A binder at this site had to cover a row of exposed phenylalanines and low, glycine-rich strands while accommodating the charged lysines around them. The target was a Bacillota cell wall-active antibiotics response LiaF-like C-terminal domain-containing protein, possibly just one domain of it. All structures here were computed, and every verdict on binding came from a prediction of the interface, with nothing measured.

Target sequence: MKERQVDVMKKRTILKAVGVLGAAAAAGAIAYKSYQTEQKMKNYNLKLKFKGEVIKLDAEFESDSIAVNFTGLELDFTQATLKDNRGELKLYAEFAGIDILVPAEWHVVATGTNNKSGVNNAFVGDPIEGQPVLSVVYDLNFAGLNIRKPEAESE

Starting design, a 92-residue minibinder: SEEDLSYDELKELAKNAKNPKEVIEAFMNFIFKLMRAVSRGEETSEELEKAAEVVAAIMEAIMEKLEDEEDKEDLETGLLQIQAYILEKLEQ

The binder's second and fourth helices lay across the target's F50, F70, F95 and F142, while its third and fourth helices also met the target's N-terminal stretch. Each variant was built on the best design so far, called the reference, and compared with it.

The first variant swapped G to F at position 78, where the fourth helix only grazed the target's F70 and F95. This was predicted to be very harmful. No reliable bound arrangement emerged, probably because the helix ran too close to those rings to admit another.

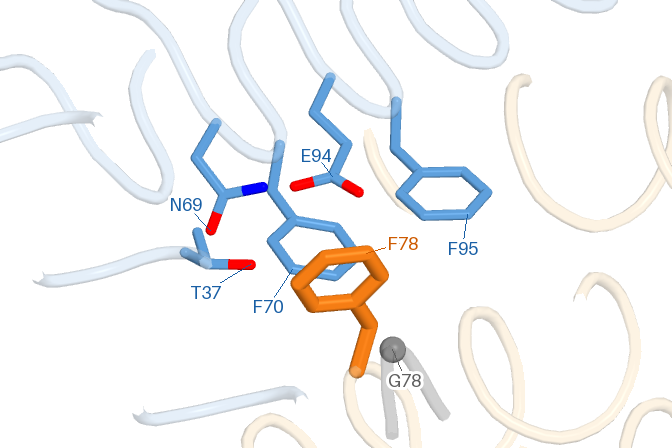
G to F at position 78 near the target's F70 and F95, with the old side chain gray, the new one orange and target residues blue. Throughout, dashed lines are the polar contacts of just the one model drawn; only those that persist from model to model count as bonds in the text.

Two swaps in the second helix followed: I to L at position 24, which rested on the target's K116 and F142, and S to Y at position 39, which lay against its G52. The pair was predicted to be harmful. Leucine kept the same partners, and tyrosine added the target's E53. These contacts did not explain the loss, and neither swap was tested alone.

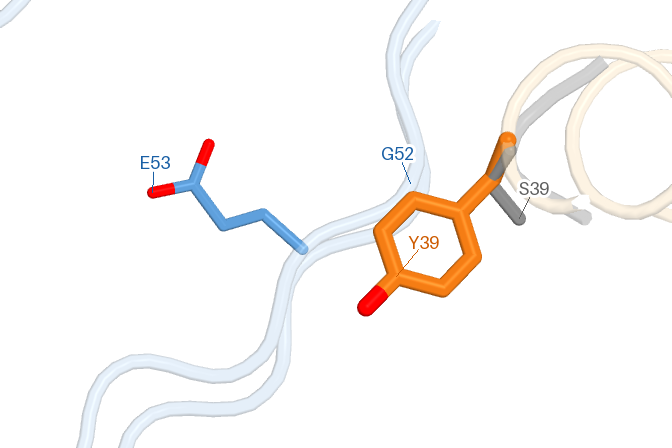
S to Y at position 39 beside the target's G52 and E53, with the old binder laid onto the new pose.

In the third helix, A to D at position 56 came with E to A at position 60. Both old residues touched the target's K16, the glutamate through a salt bridge. The prediction was that the swaps were harmless. Position 60 lost contact while the new aspartate paired with the target's R12, so one salt bridge may have replaced another. The reference stayed.

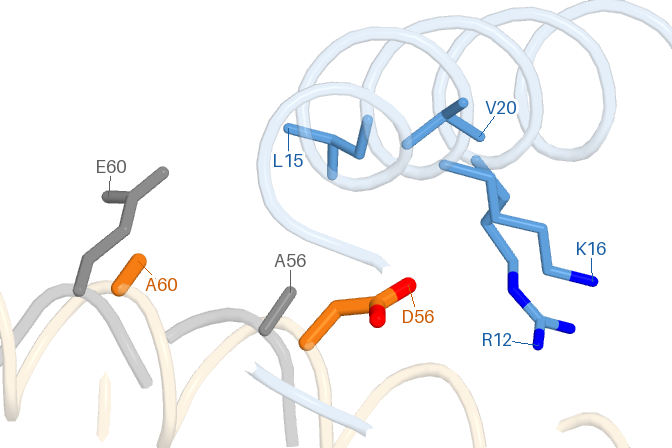
A to D at position 56 and E to A at position 60, with the target's R12, L15, K16 and V20.

The next variant combined L to R at position 75, which leaned on the target's F142, with L to G at position 87, which met its K10 and I14. Together they were predicted to be severely harmful, and the complex could not be modelled with confidence. A charge may have been unwelcome beside the ring, or glycine may have loosened the fourth helix.

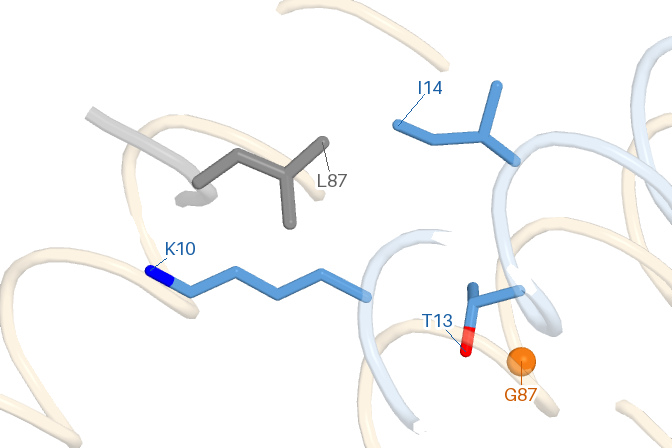
L to G at position 87 near the target's K10, T13 and I14, with the variant laid onto the earlier design's pose.

E to T at position 73 was paired with L to F at position 90, at fourth-helix sites that merely brushed the target's A29 and V6, respectively. The variant was predicted to be harmless but no improvement. Neither new residue held a lasting contact, suggesting that both lay outside the working interface.

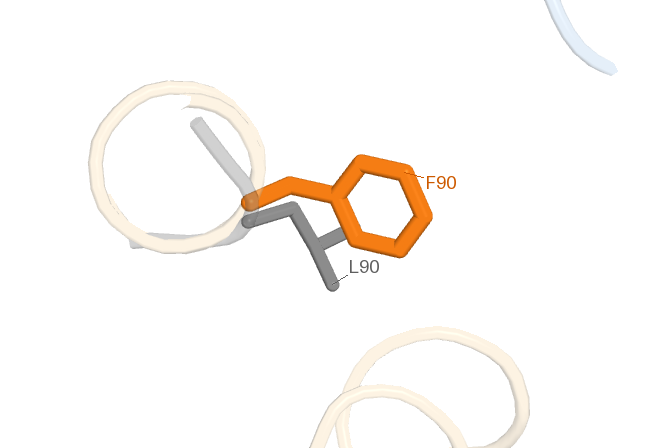
L to F at position 90, with the old binder laid onto the new pose and no target residue close enough to draw.

Another variant swapped Q to K at position 81, against the target's F70, and L to V at position 87, against its K10 and I14. These changes were predicted to be harmless, and the reference was kept. Lysine stayed on F70 and hydrogen-bonded to the target's S34, while valine lost touch. The contacts at position 87 therefore looked dispensable, unless the new hydrogen bond made up for them.

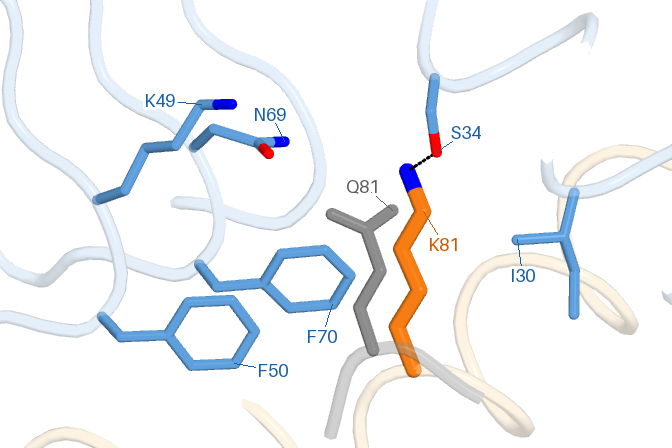
Q to K at position 81 among the target's I30, S34, F50 and F70.

Position 73, with its faint contact to the target's A29, was then changed from E to Q alone. Removing the charge was predicted to be harmless, with no gain. Glutamine only skimmed the target's A29 and Y32, again suggesting a peripheral position.

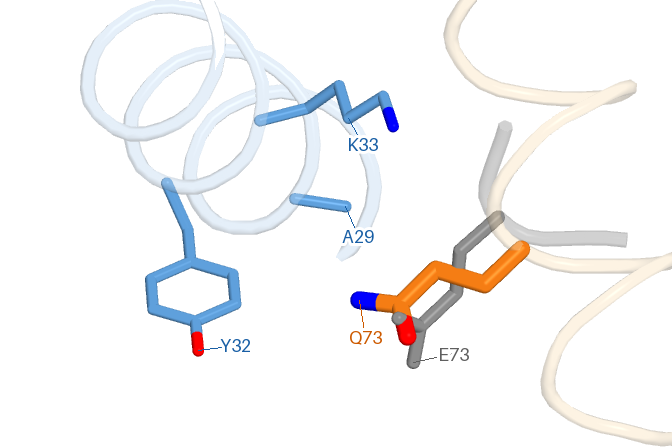
E to Q at position 73 near the target's A29, Y32 and K33.

D to T at position 74 came with G to A at position 78. The aspartate had formed a salt bridge with the target's K33 and touched its F142, while the glycine hardly reached F70 and F95. The combination was predicted to be helpful, and both swaps entered the reference. Threonine sat against the target's F95 and F142, and alanine settled onto F70 and F95. A methyl group plausibly filled a gap too small for phenylalanine, and threonine may have suited the rings better than a carboxylate, though the credit could not be divided.

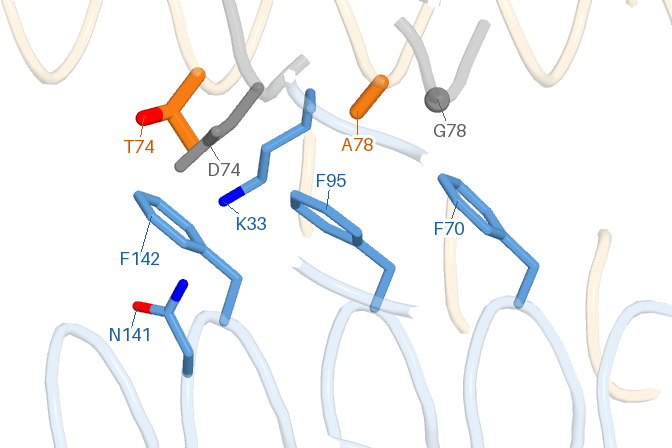
D to T at position 74 and G to A at position 78, with the target's K33, F70, F95 and F142.

On this reference, E to R at position 49 joined Y to F at position 85. The third-helix glutamate had lightly touched the target's K10, and the fourth-helix tyrosine had rested on its F50. The result was predicted to be harmful. Phenylalanine retained F50, arginine found no stable partner, and the binder's I31 and F32 lost contacts. Either the missing hydroxyl or the reversed charge near a lysine could have been responsible.

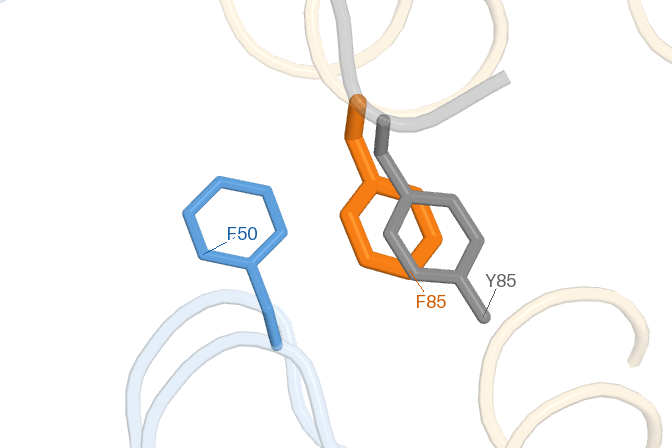
Y to F at position 85 beside the target's F50.

Position 49, still marginally in reach of the target's K10, next went from E to A, along with L to I at position 80, which touched the target's L21, A26 and I30. This pair was also predicted to be harmful. Alanine made no lasting contact, and isoleucine kept only I30, perhaps because its earlier branching shortened its reach. Both variants lacking the binder's E49 fared worse, so that charge may also have mattered.

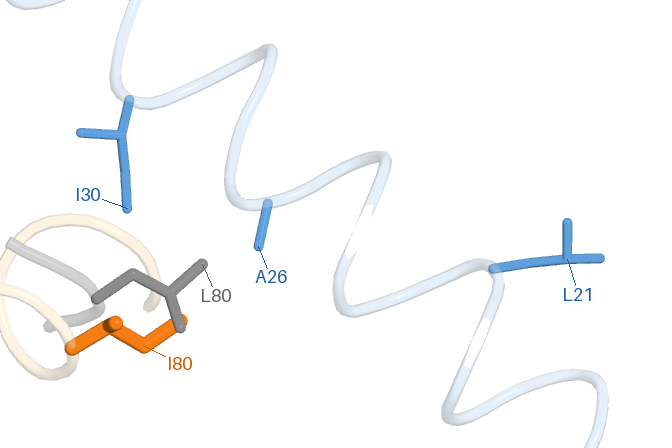
L to I at position 80 with the target's L21, A26 and I30.

A single swap in the second helix, M to V at position 28, replaced a side chain lying on the target's F142 and A143. It was predicted to be very helpful, and the variant became the reference. Valine touched only A143, and the binder moved: its I24 gained the target's F142, its I31 gained F70 and its F32 gained G72, while some other contacts lapsed. The long methionine had probably kept the helix from seating well.

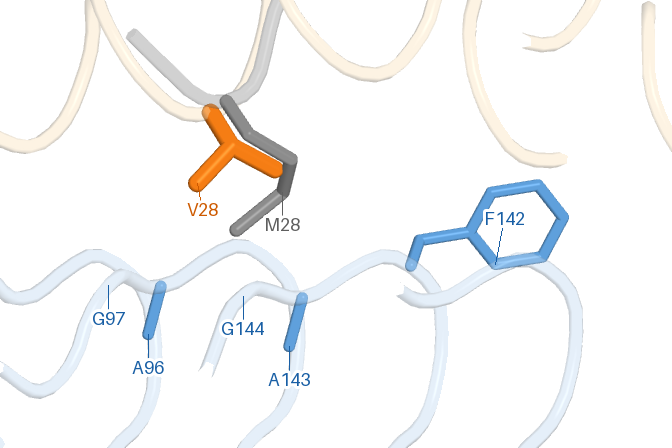
M to V at position 28 near the target's F142, A143 and G144, with the old binder laid onto the new pose.

M to K at position 35 was tried with T to Y at position 74. The second-helix methionine had lain against the target's F50, F70 and T71, and the threonine had touched F95 and F142 and hydrogen-bonded to K33. The swaps were predicted to be strongly harmful, leaving no dependable model of the complex. A buried charge at 35, crowding at 74, or both could account for this.

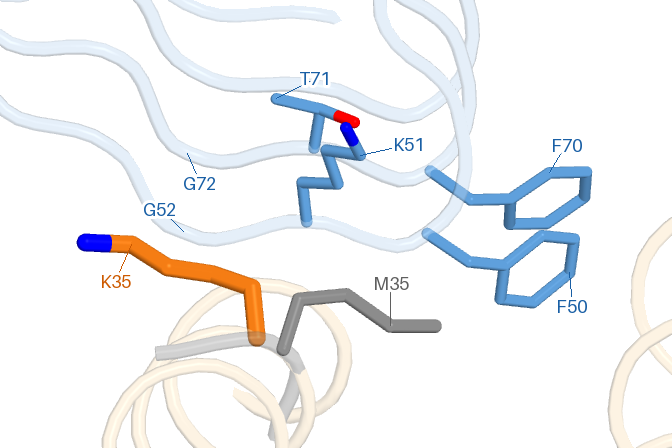
M to K at position 35 among the target's F50, G52, F70 and T71.

Near the binder's C terminus, E to Y at position 91 replaced a residue with no persistent target contact. The swap was predicted to be harmless and was not kept. Tyrosine found no partner either, so the ring apparently had nothing to cover.

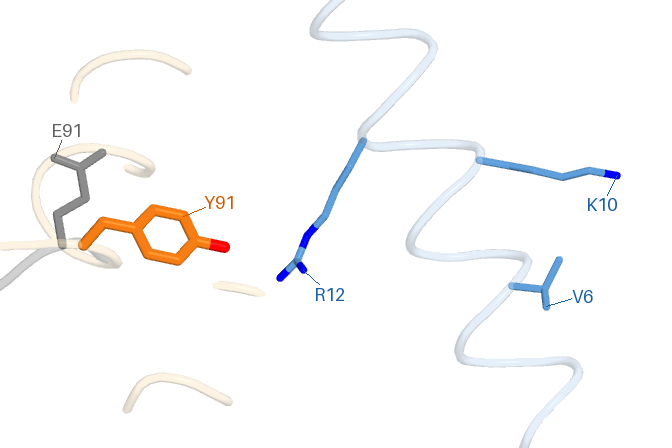
E to Y at position 91, with the target's V6, K10 and R12.

Position 35, lying on the target's F50, F70 and T71, was then swapped from M to R by itself. This was predicted to be very harmful. Arginine touched the target's T71 and A96 but neither ring, and the binder shifted, its I24, V28 and F32 losing contacts. Together with the lysine variant, this suggested that the spot was poorly suited to a positive charge.

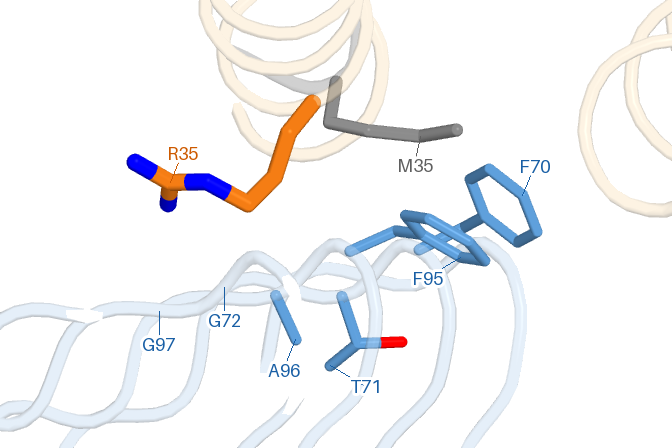
M to R at position 35 near the target's F70, T71 and A96, with the old binder laid onto the new pose.

I to V at position 31, which touched the target's F70 and F95, came with T to L at position 77, which only glanced off its A29, I30 and K33. The prediction was that the pair was helpful, and both were kept. Valine retained just F70, while leucine lay firmly against the target's A26, A29, I30 and K33. Better coverage of this largely nonpolar helix face was a likely reason, although neither swap was isolated.

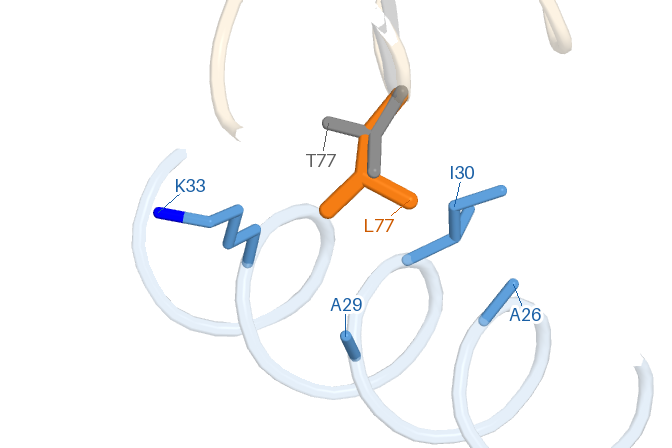
T to L at position 77 against the target's A26, A29, I30 and K33, with the old binder laid onto the new pose.

That variant was the best overall. It carried V28, V31, T74, L77 and A78, had a confidently modelled interface, and was predicted to bind far better than the start.

Final design: SEEDLSYDELKELAKNAKNPKEVIEAFVNFVFKLMRAVSRGEETSEELEKAAEVVAAIMEAIMEKLEDEEDKETLELALLQIQAYILEKLEQ

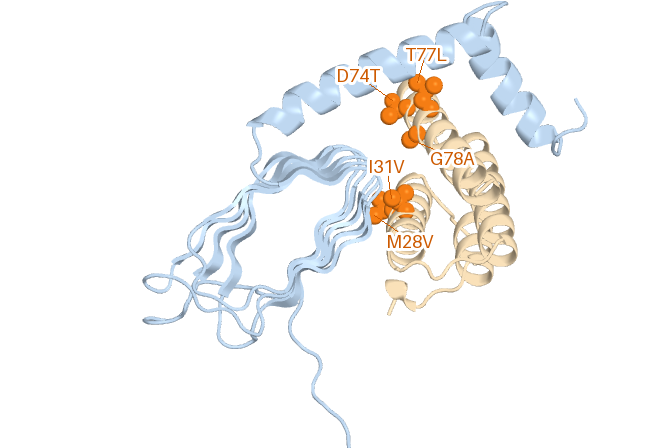
The final complex, with the target pale blue, the binder pale orange and side chains that differ from the start as orange spheres.

The predictions favored close, mostly nonpolar coverage of the target's F50, F70, F95 and F142 by the binder's second and fourth helices. Tight spots suited compact side chains: valine at binder position 28 on the clearest evidence, and threonine at 74 with alanine at 78 as a pair. Leucine at 77, introduced with valine at 31, covered the target's helix from A26 to K33. The binder's I24, F27, M35, L75, I82 and Y85 completed the cover over the rings. At the rim, the final model paired the binder's D71 with the target's K116 and its R36 with the target's E74, while the binder's M35 and S39 hydrogen-bonded to the backbone of the target's G52.

The predictions argued most clearly against a large ring at binder position 78 and a positive charge at 35. Paired swaps gave weaker grounds for avoiding tyrosine at 39 or 74, arginine at 75, isoleucine at 80 and the loss of glutamate at 49. Swaps at 56, 60, 73, 90 and 91 changed little, leaving the aromatic patch and the neighboring target helix as the surfaces where the predictions favored a closer fit.